A minibinder against a dienelactone hydrolase domain-containing protein

The surface covered by the binder consisted of an exposed strand of the target, the loops around it and the faces of neighbouring helices. The target was a dienelactone hydrolase domain-containing protein from Pseudogymnoascus destructans, and the sequence used may represent one domain of it.

Target sequence: MQRYDYVVRNLKGEGLLDSGYLAHPSFITTDEFLAITKPVSIAASEIDSIFTQKNRYDAEKILIDLKIPFQINVYGGVDHGFALRADMSVQKNLYAMEDAFKQAVTWFENWL

Starting binder, 74 residues: DYYLVFAANKKGKFVPYLEDKEVEIEVTDDEEEEEELADEAVEEIAEKLSDKEIKLPFKKLKEVLKVVKEKRKR

The two are predicted to dock like this:
Amino acid sequence: MQRYDYVVRNLKGEGLLDSGYLAHPSFITTDEFLAITKPVSIAASEIDSIFTQKNRYDAEKILIDLKIPFQINVYGGVDHGFALRADMSVQKNLYAMEDAFKQAVTWFENWL
Amino acid sequence: DYYLVFAANKKGKFVPYLEDKEVEIEVTDDEEEEEELADEAVEEIAEKLSDKEIKLPFKKLKEVLKVVKEKRKR
């Protein structure tokens, strides 16, 4: 079972980190999202049985209510893991992987 | 299960994390050594990403690290 404890611990008020980026995140509990106080950007895959559409909806609602800077992009047609494991000869995978990393660069340029 | 996390601070600390493997950048009181630790983390991730299935360009990691280091210099 995957844990995001280290990153989430450090994106809250007493944490040592100031900005964060998550690509096709694994499980993140409601309590973990509620604890985030620093800017966070999420690159999500449409086809994901781990970070599901419901999980994305819940995360968006929490982040809106927290009123912290955030971004959520959903890349259509790609699967969980697309930023790390994808056949780059397939156009949708290449586009999503490259854009997800551009998302990270732009995020830190603006919110770090 | 596969995921990618980047986190950073304004002092140049960069914490990349992927898969279940943790590239641990020790939080240290010695701020002079934080830059070297971030470079080592990028190199470890680049080695792991050079696997055929995780052949995300090393330059993408360097682009993120470059932004983090640029913010530190201000």

Every structure and every effect on binding described here came from computation, with outcomes judged by an interface score rather than by experiment.

In the starting model, the binder's first strand paired through its backbone with the target strand from Asp18 to Ala23, while its second helix lay against the target helix bearing Phe101 and Phe108. A script chose replacements in the binder, and each variant was compared with its parent, the best design up to that point.

The first variant had valine in place of Asp1 and histidine in place of Phe6. Asp1 had hydrogen-bonded to target Ser26 and His80, and Phe6 had rested among target Tyr21, Phe101, Ala104 and Phe108. The variant came out far behind in the prediction, with no reliable bound arrangement. Either the lost hydrogen bonds or a polar ring in a hydrophobic patch could have been responsible.

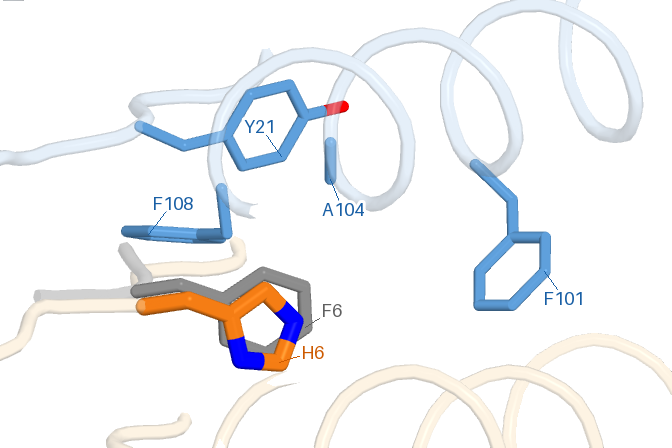
Histidine in place of Phe6 near target Tyr21, Phe101, Ala104 and Phe108, with the old side chain gray, the new one orange and target residues blue. These views use one predicted model apiece and draw its polar contacts as dashes; the text counts only contacts that most of the models share.

Alanine in place of Val68 was combined with serine in place of Lys71. Both original residues had touched target Leu112, and the lysine had also hydrogen-bonded to the backbone of target Glu109. Predicted affinity decreased, and the binder could not be placed with confidence. The shorter side chains may have left this end of the helix poorly anchored.

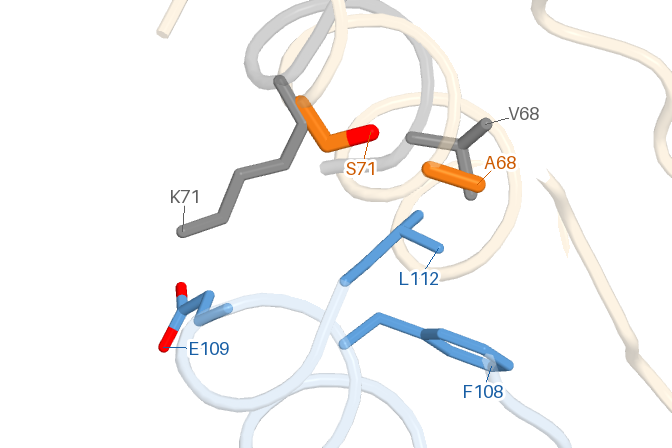
Alanine in place of Val68 and serine in place of Lys71, with target Phe108, Glu109 and Leu112.

Next came valine in place of Ala8 and phenylalanine in place of Val68, both of which had bordered target Leu112. Ala8 had also met target Phe108 and paired with the backbone of target Asp18 and Ser19. This variant ranked far lower and yielded no dependable complex. Enlarging two residues around the same target leucine plausibly caused crowding.

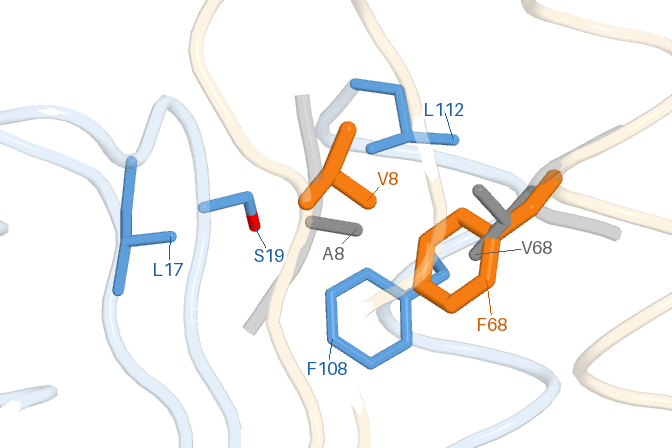
Valine in place of Ala8 and phenylalanine in place of Val68, with target Leu17, Ser19, Phe108 and Leu112.

Serine in place of Phe6, alone, altered the residue lying against the target's aromatic patch. The variant was inferior by the score, and its position on the target was uncertain. A small polar group presumably could not cover the hydrophobic surface that the ring had buried.

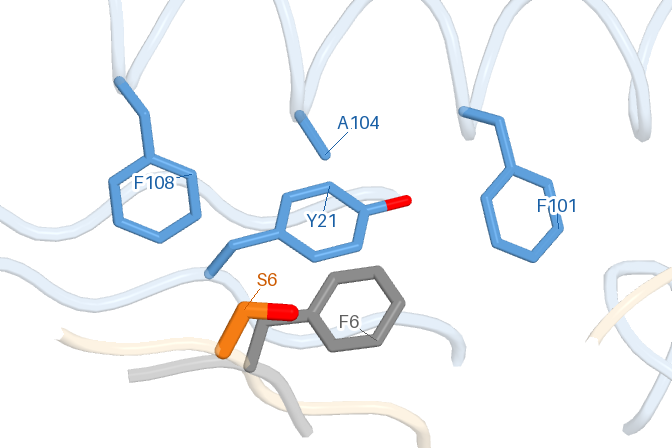
Serine in place of Phe6, with target Tyr21, Phe101, Ala104 and Phe108.

Glutamine in place of Glu53 changed a loop residue that had only grazed target Arg85. Predicted affinity increased, and the variant became the parent. The glutamine brushed target Leu84 as well as Arg85, but such faint contacts did not explain the gain.

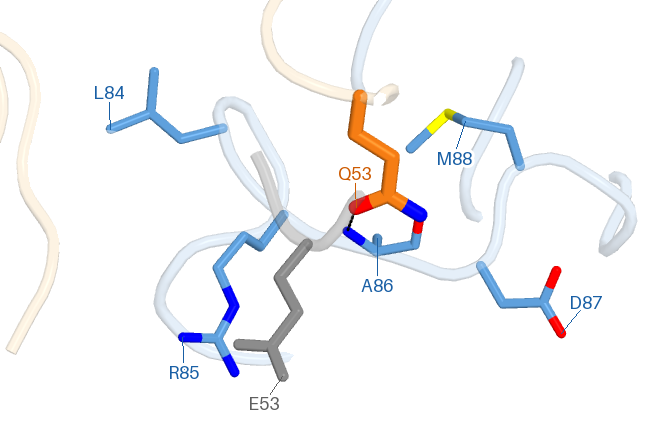
Glutamine in place of Glu53 near target Leu84, Arg85 and Ala86, with the old binder laid onto the new pose.

Threonine in place of Tyr2 was paired with leucine in place of Ala8. The tyrosine had lain against target Leu84 and Arg85 and hydrogen-bonded to the latter, while the alanine faced target Phe108 and Leu112. The variant was expected to be a much weaker binder, and no trustworthy complex emerged. Losing the ring may have mattered, as may added bulk at position 8, a feature shared with the earlier valine variant.

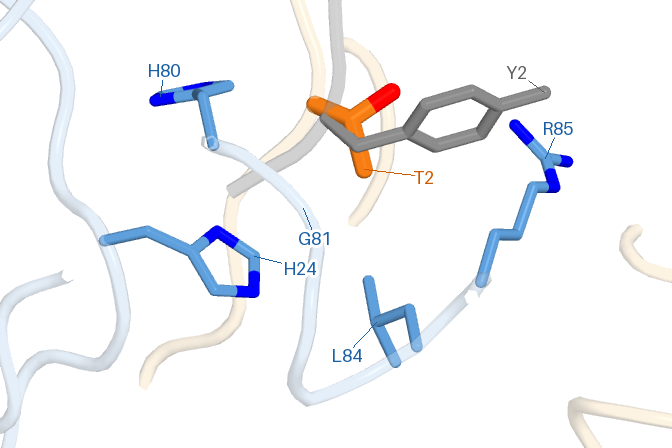
Threonine in place of Tyr2, with target His24, His80, Leu84 and Arg85.

Another variant carried leucine in place of Phe6, in the aromatic patch, and glutamate in place of Tyr17, which had scarcely reached target Arg3. It came out ahead in the prediction, and both replacements were kept. Leu6 preserved the backbone pairing and the packing with target Tyr21 and Phe108, while Glu17 formed a salt bridge with target Arg9. Position 6 apparently did not require a ring if it stayed hydrophobic, although credit for the gain could not be divided.

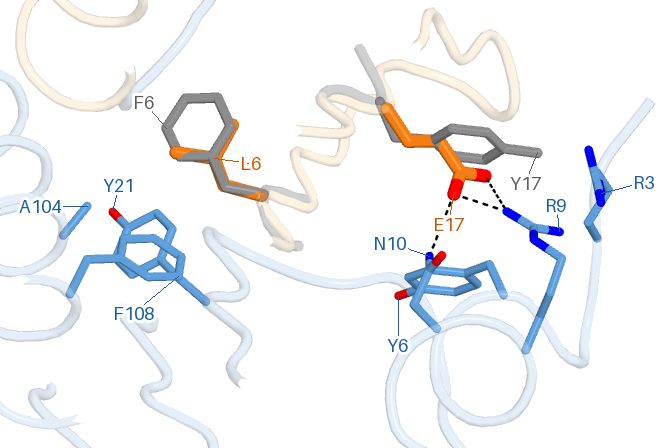
Leucine in place of Phe6 and glutamate in place of Tyr17, with target Arg3, Arg9, Tyr21 and Phe108.

With valine in place of Asp20, a loop residue that had touched target Arg3, the design ranked far lower. The valine made no lasting contact, and packing of binder Asp1 on target Ser26 and of binder Asn9 on target Asp18 disappeared. The aspartate may have complemented the arginine's charge or supported the binder's own loop.

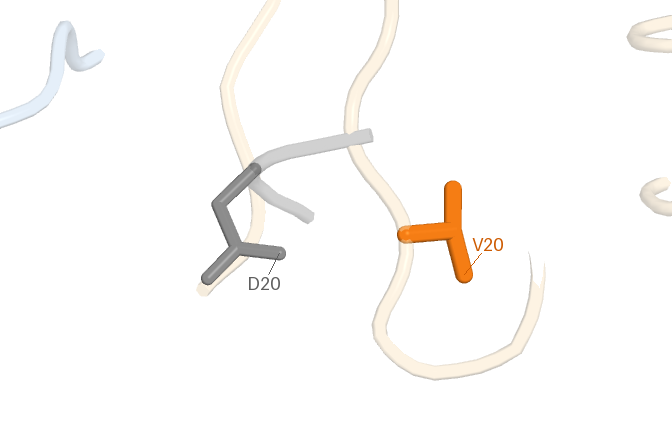
Valine in place of Asp20, with the old binder laid onto the new pose and no target residue near enough to be drawn.

Aspartate in place of Val68 changed a helix residue packed against target Leu112. Predicted affinity decreased sharply, and the binding mode was unresolved. A carboxylate would probably be costly to bury against a leucine, particularly near target Glu109.

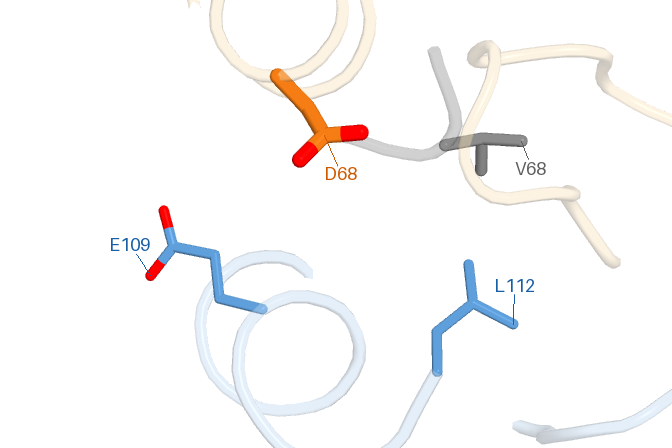
Aspartate in place of Val68 near target Glu109 and Leu112, with the variant laid onto the earlier design's pose.

Proline in place of Asp51 affected a loop position with no persistent target contact in this parent. The variant came out behind in the prediction. The proline made no steady contact either, while binder Asp1 stopped packing on target Ser26 and Ile50. Proline restricts the backbone, so an indirect effect through loop shape was possible.

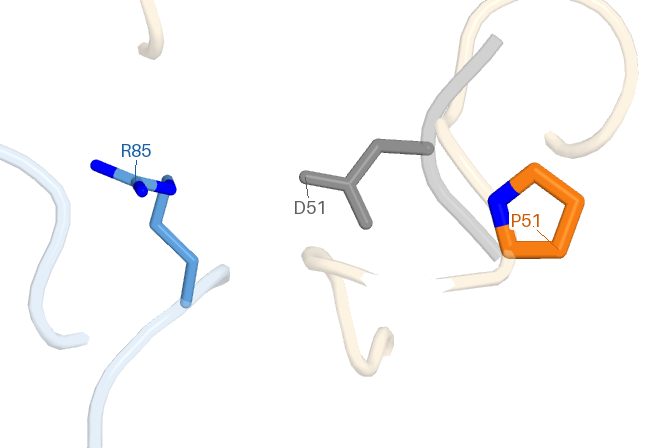
Proline in place of Asp51, with target Arg85.

Three replacements were then made together: glutamate in place of Val5, arginine in place of Lys10 and leucine in place of Lys60. Val5 had touched target Leu22, Lys10 had met target Asp18 and Leu112, and Lys60 had packed on target Phe101 and formed a salt bridge with target Glu98. The variant was superior by the score and became the parent. Arg10 kept the lysine's contacts, Leu60 stayed on Phe101 without the salt bridge, and Glu5 packed on target Val7 and Leu22, though close to the like charge of target Asp5. Leucine may have suited the aromatic ring better, but no replacement was tested separately.

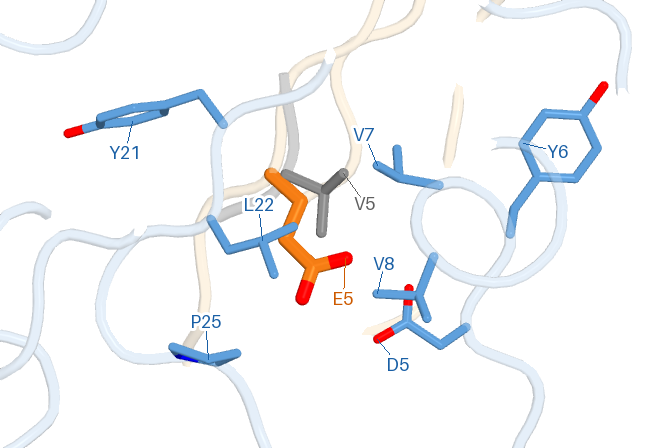
Glutamate in place of Val5, with target Asp5, Val7 and Leu22.

Asparagine in place of Ala7 accompanied tyrosine in place of Lys55. The alanine had faced target Val7 and Leu17, and the backbone of the lysine had hydrogen-bonded to that of target Leu84. The variant was expected to be a far weaker binder and had no credible docked position. A larger, polar residue may have fitted badly at position 7, or the tyrosine may have disturbed its loop.

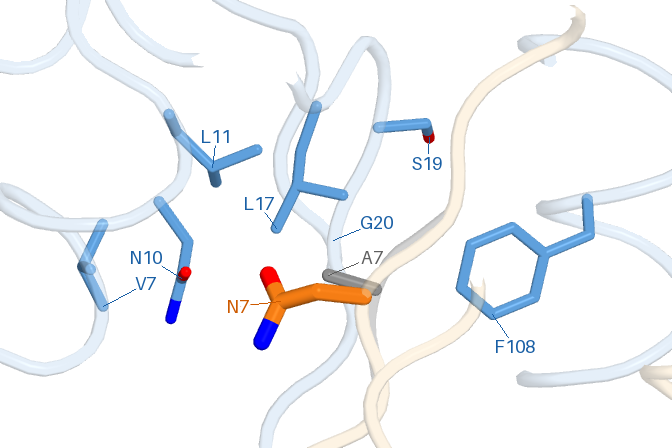
Asparagine in place of Ala7, with target Val7, Leu11, Leu17 and Gly20.

The following variant had glutamine in place of Tyr3, which had covered target Pro25 and Ser26, and threonine in place of Leu6, which had met target Tyr21 and Phe108. It ranked much lower, again without a reliable complex. The result agreed with the other polar replacements at position 6, although loss of the tyrosine could also have contributed.

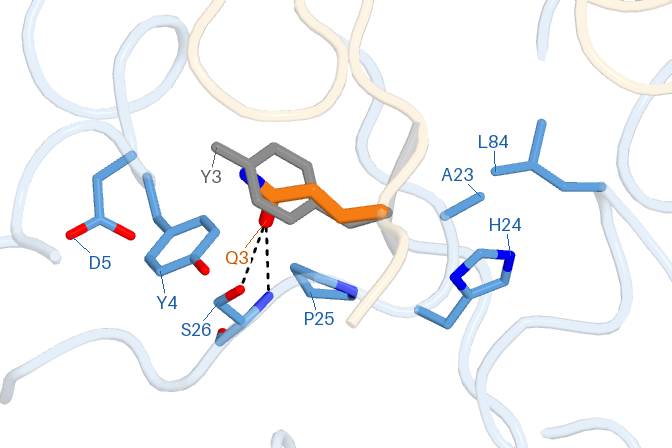
Glutamine in place of Tyr3, with target Tyr4, Pro25 and Ser26.

Serine in place of Tyr3, leucine in place of Ala7 and valine in place of Asp51 were introduced at once. Tyr3 had touched target Pro25 and Ser26, Ala7 had touched target Val7 and Leu17, and Asp51 by now formed a salt bridge with target Arg85. Predicted affinity decreased. Ser3 reached only Pro25, Val51 merely packed on Arg85, and Leu7 met target Tyr6, Asn10, Leu11 and Leu17. The leucine's wider contacts either failed to offset the losses or were themselves a poor fit.

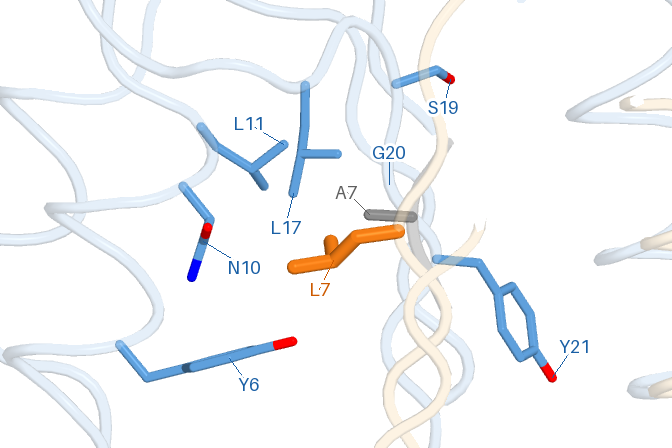
Leucine in place of Ala7, with target Tyr6, Asn10, Leu11 and Leu17.

Glycine in place of Ala7, again beside target Val7 and Leu17, was combined with isoleucine in place of Leu18, which had packed on target Leu84. The variant was expected to be a stronger binder, and both replacements were carried forward. Ile18 stayed on Leu84, and Gly7 only skimmed the target, but binder Leu4 regained packing on target Ala23 and binder Ala8 on target Phe108. Removing the methyl group may have let the strands settle closer, though the isoleucine could have shared in the gain.

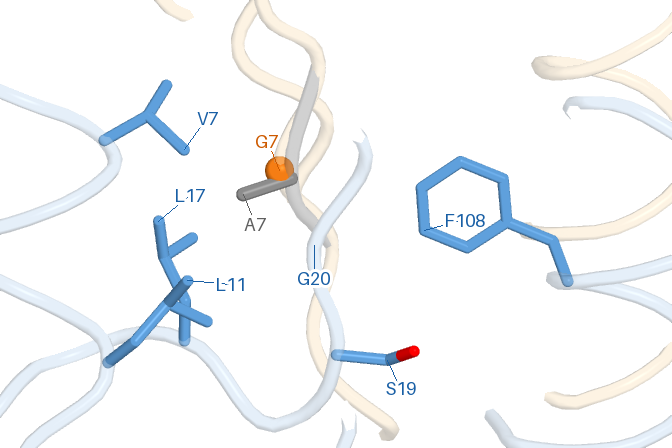
Glycine in place of Ala7, with target Val7, Leu17, Ser19 and Gly20.

Phenylalanine in place of Lys48 altered a residue of the first helix with no regular target contact. The variant was inferior by the score. The ring also stayed clear of the target, but the salt bridge from binder Asp51 to target Arg85 was lost, suggesting an indirect effect on the adjoining loop.

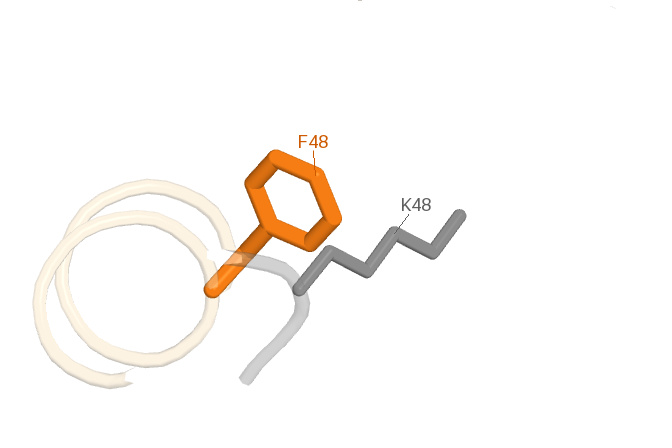
Phenylalanine in place of Lys48, with the old binder laid onto the new pose and no target residue within drawing range.

Methionine in place of Leu4, a strand residue touching target Ala23 and Leu84, came out behind in the prediction. The methionine kept those contacts, but binder Ile54 left target Leu84 and binder Pro57 left target Phe101, which binder Lys59 and Glu63 now touched. The branched leucine may have supported the surrounding packing better than a flexible chain did.

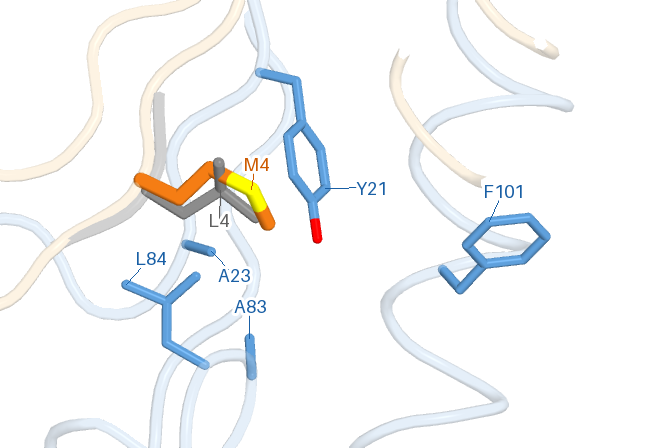
Methionine in place of Leu4, with target Ala23, Leu84 and Phe101.

Tyrosine in place of Ile18 and leucine in place of Val64 enlarged residues that had rested on target Leu84 and Phe108, respectively. The variant ranked lower. Tyr18 added a hydrogen bond to target Arg85 and Leu64 reached target Val105, yet binder Asp51 lost its salt bridge and binder Leu4 its packing on target Ala23. The added bulk may have displaced more useful contacts.

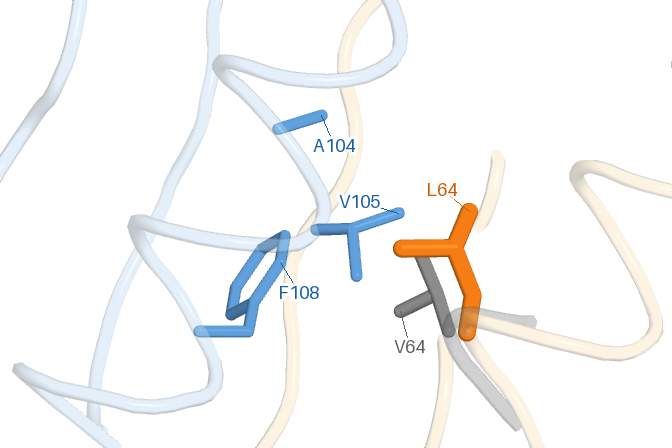
Leucine in place of Val64, with target Ala104, Val105 and Phe108.

A further variant combined phenylalanine in place of Gln53, alanine in place of Val64 and isoleucine in place of Val67. The glutamine had lightly touched target Leu84 and Arg85, both valines had packed on target Phe108, and Val67 had also met target Glu109. Predicted affinity decreased. Phe53 remained peripheral, Ile67 extended to target Val105, and Ala64 lost steady contact with the target. A gap beside Phe108 was one plausible cause.

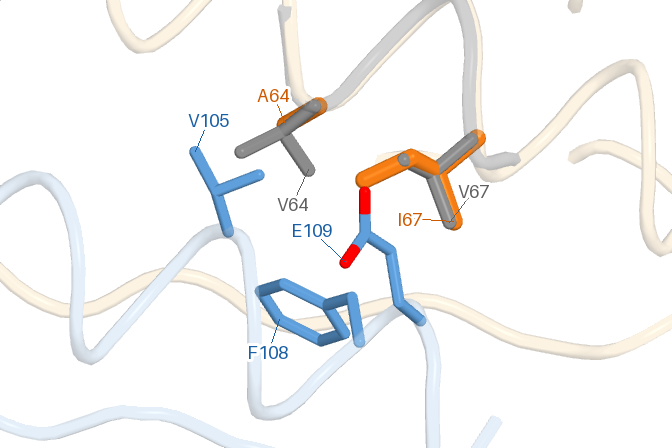
Alanine in place of Val64 and isoleucine in place of Val67, with target Val105, Phe108 and Glu109.

The best design overall was the variant that introduced Gly7 and Ile18, having inherited Glu5, Leu6, Arg10, Glu17, Gln53 and Leu60. It ranked far higher than the starting design, and its interface was predicted with confidence.

Final binder: DYYLELGANRKGKFVPEIEDKEVEIEVTDDEEEEEELADEAVEEIAEKLSDKQIKLPFKLLKEVLKVVKEKRKR

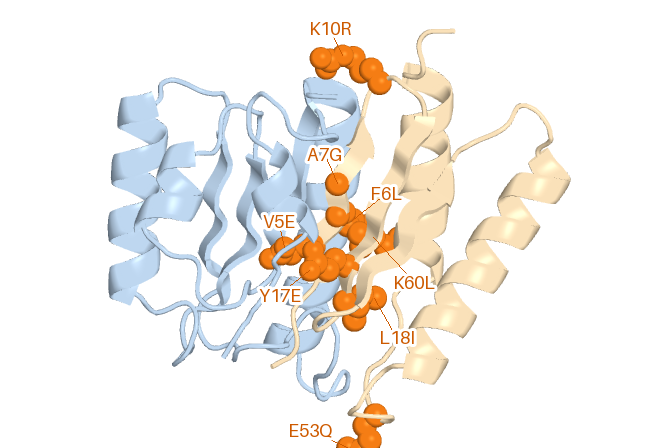
The whole final complex, with the target pale blue, the binder pale orange and side chains that differ from the start as orange spheres.

Taken together, the predictions favored a binder whose strand paired with the target backbone through positions 4, 6 and 8. They favored leucine at 4 against target Ala23 and Leu84, a sizeable hydrophobic residue at 6 against target Tyr21 and Phe108, and very small residues at 7 and 8. Aliphatic side chains at binder positions 60, 64, 67 and 68 covered target Phe101, Phe108 and Leu112. At the margins, the best model kept binder Asp1, Tyr2 and Tyr3 against the target loops, with salt bridges from binder Arg10 to target Asp18 and from binder Asp51 to target Arg85.

The clearest replacements to avoid, by the predictions, were a small polar residue at binder position 6, a negative charge at 68 and valine at 20, followed by methionine at 4, phenylalanine at 48 and proline at 51. Bulk at 7 or 8, loss of either N-terminal tyrosine and a change in size at 64 or 68 were also disfavored, although that evidence came from combined replacements.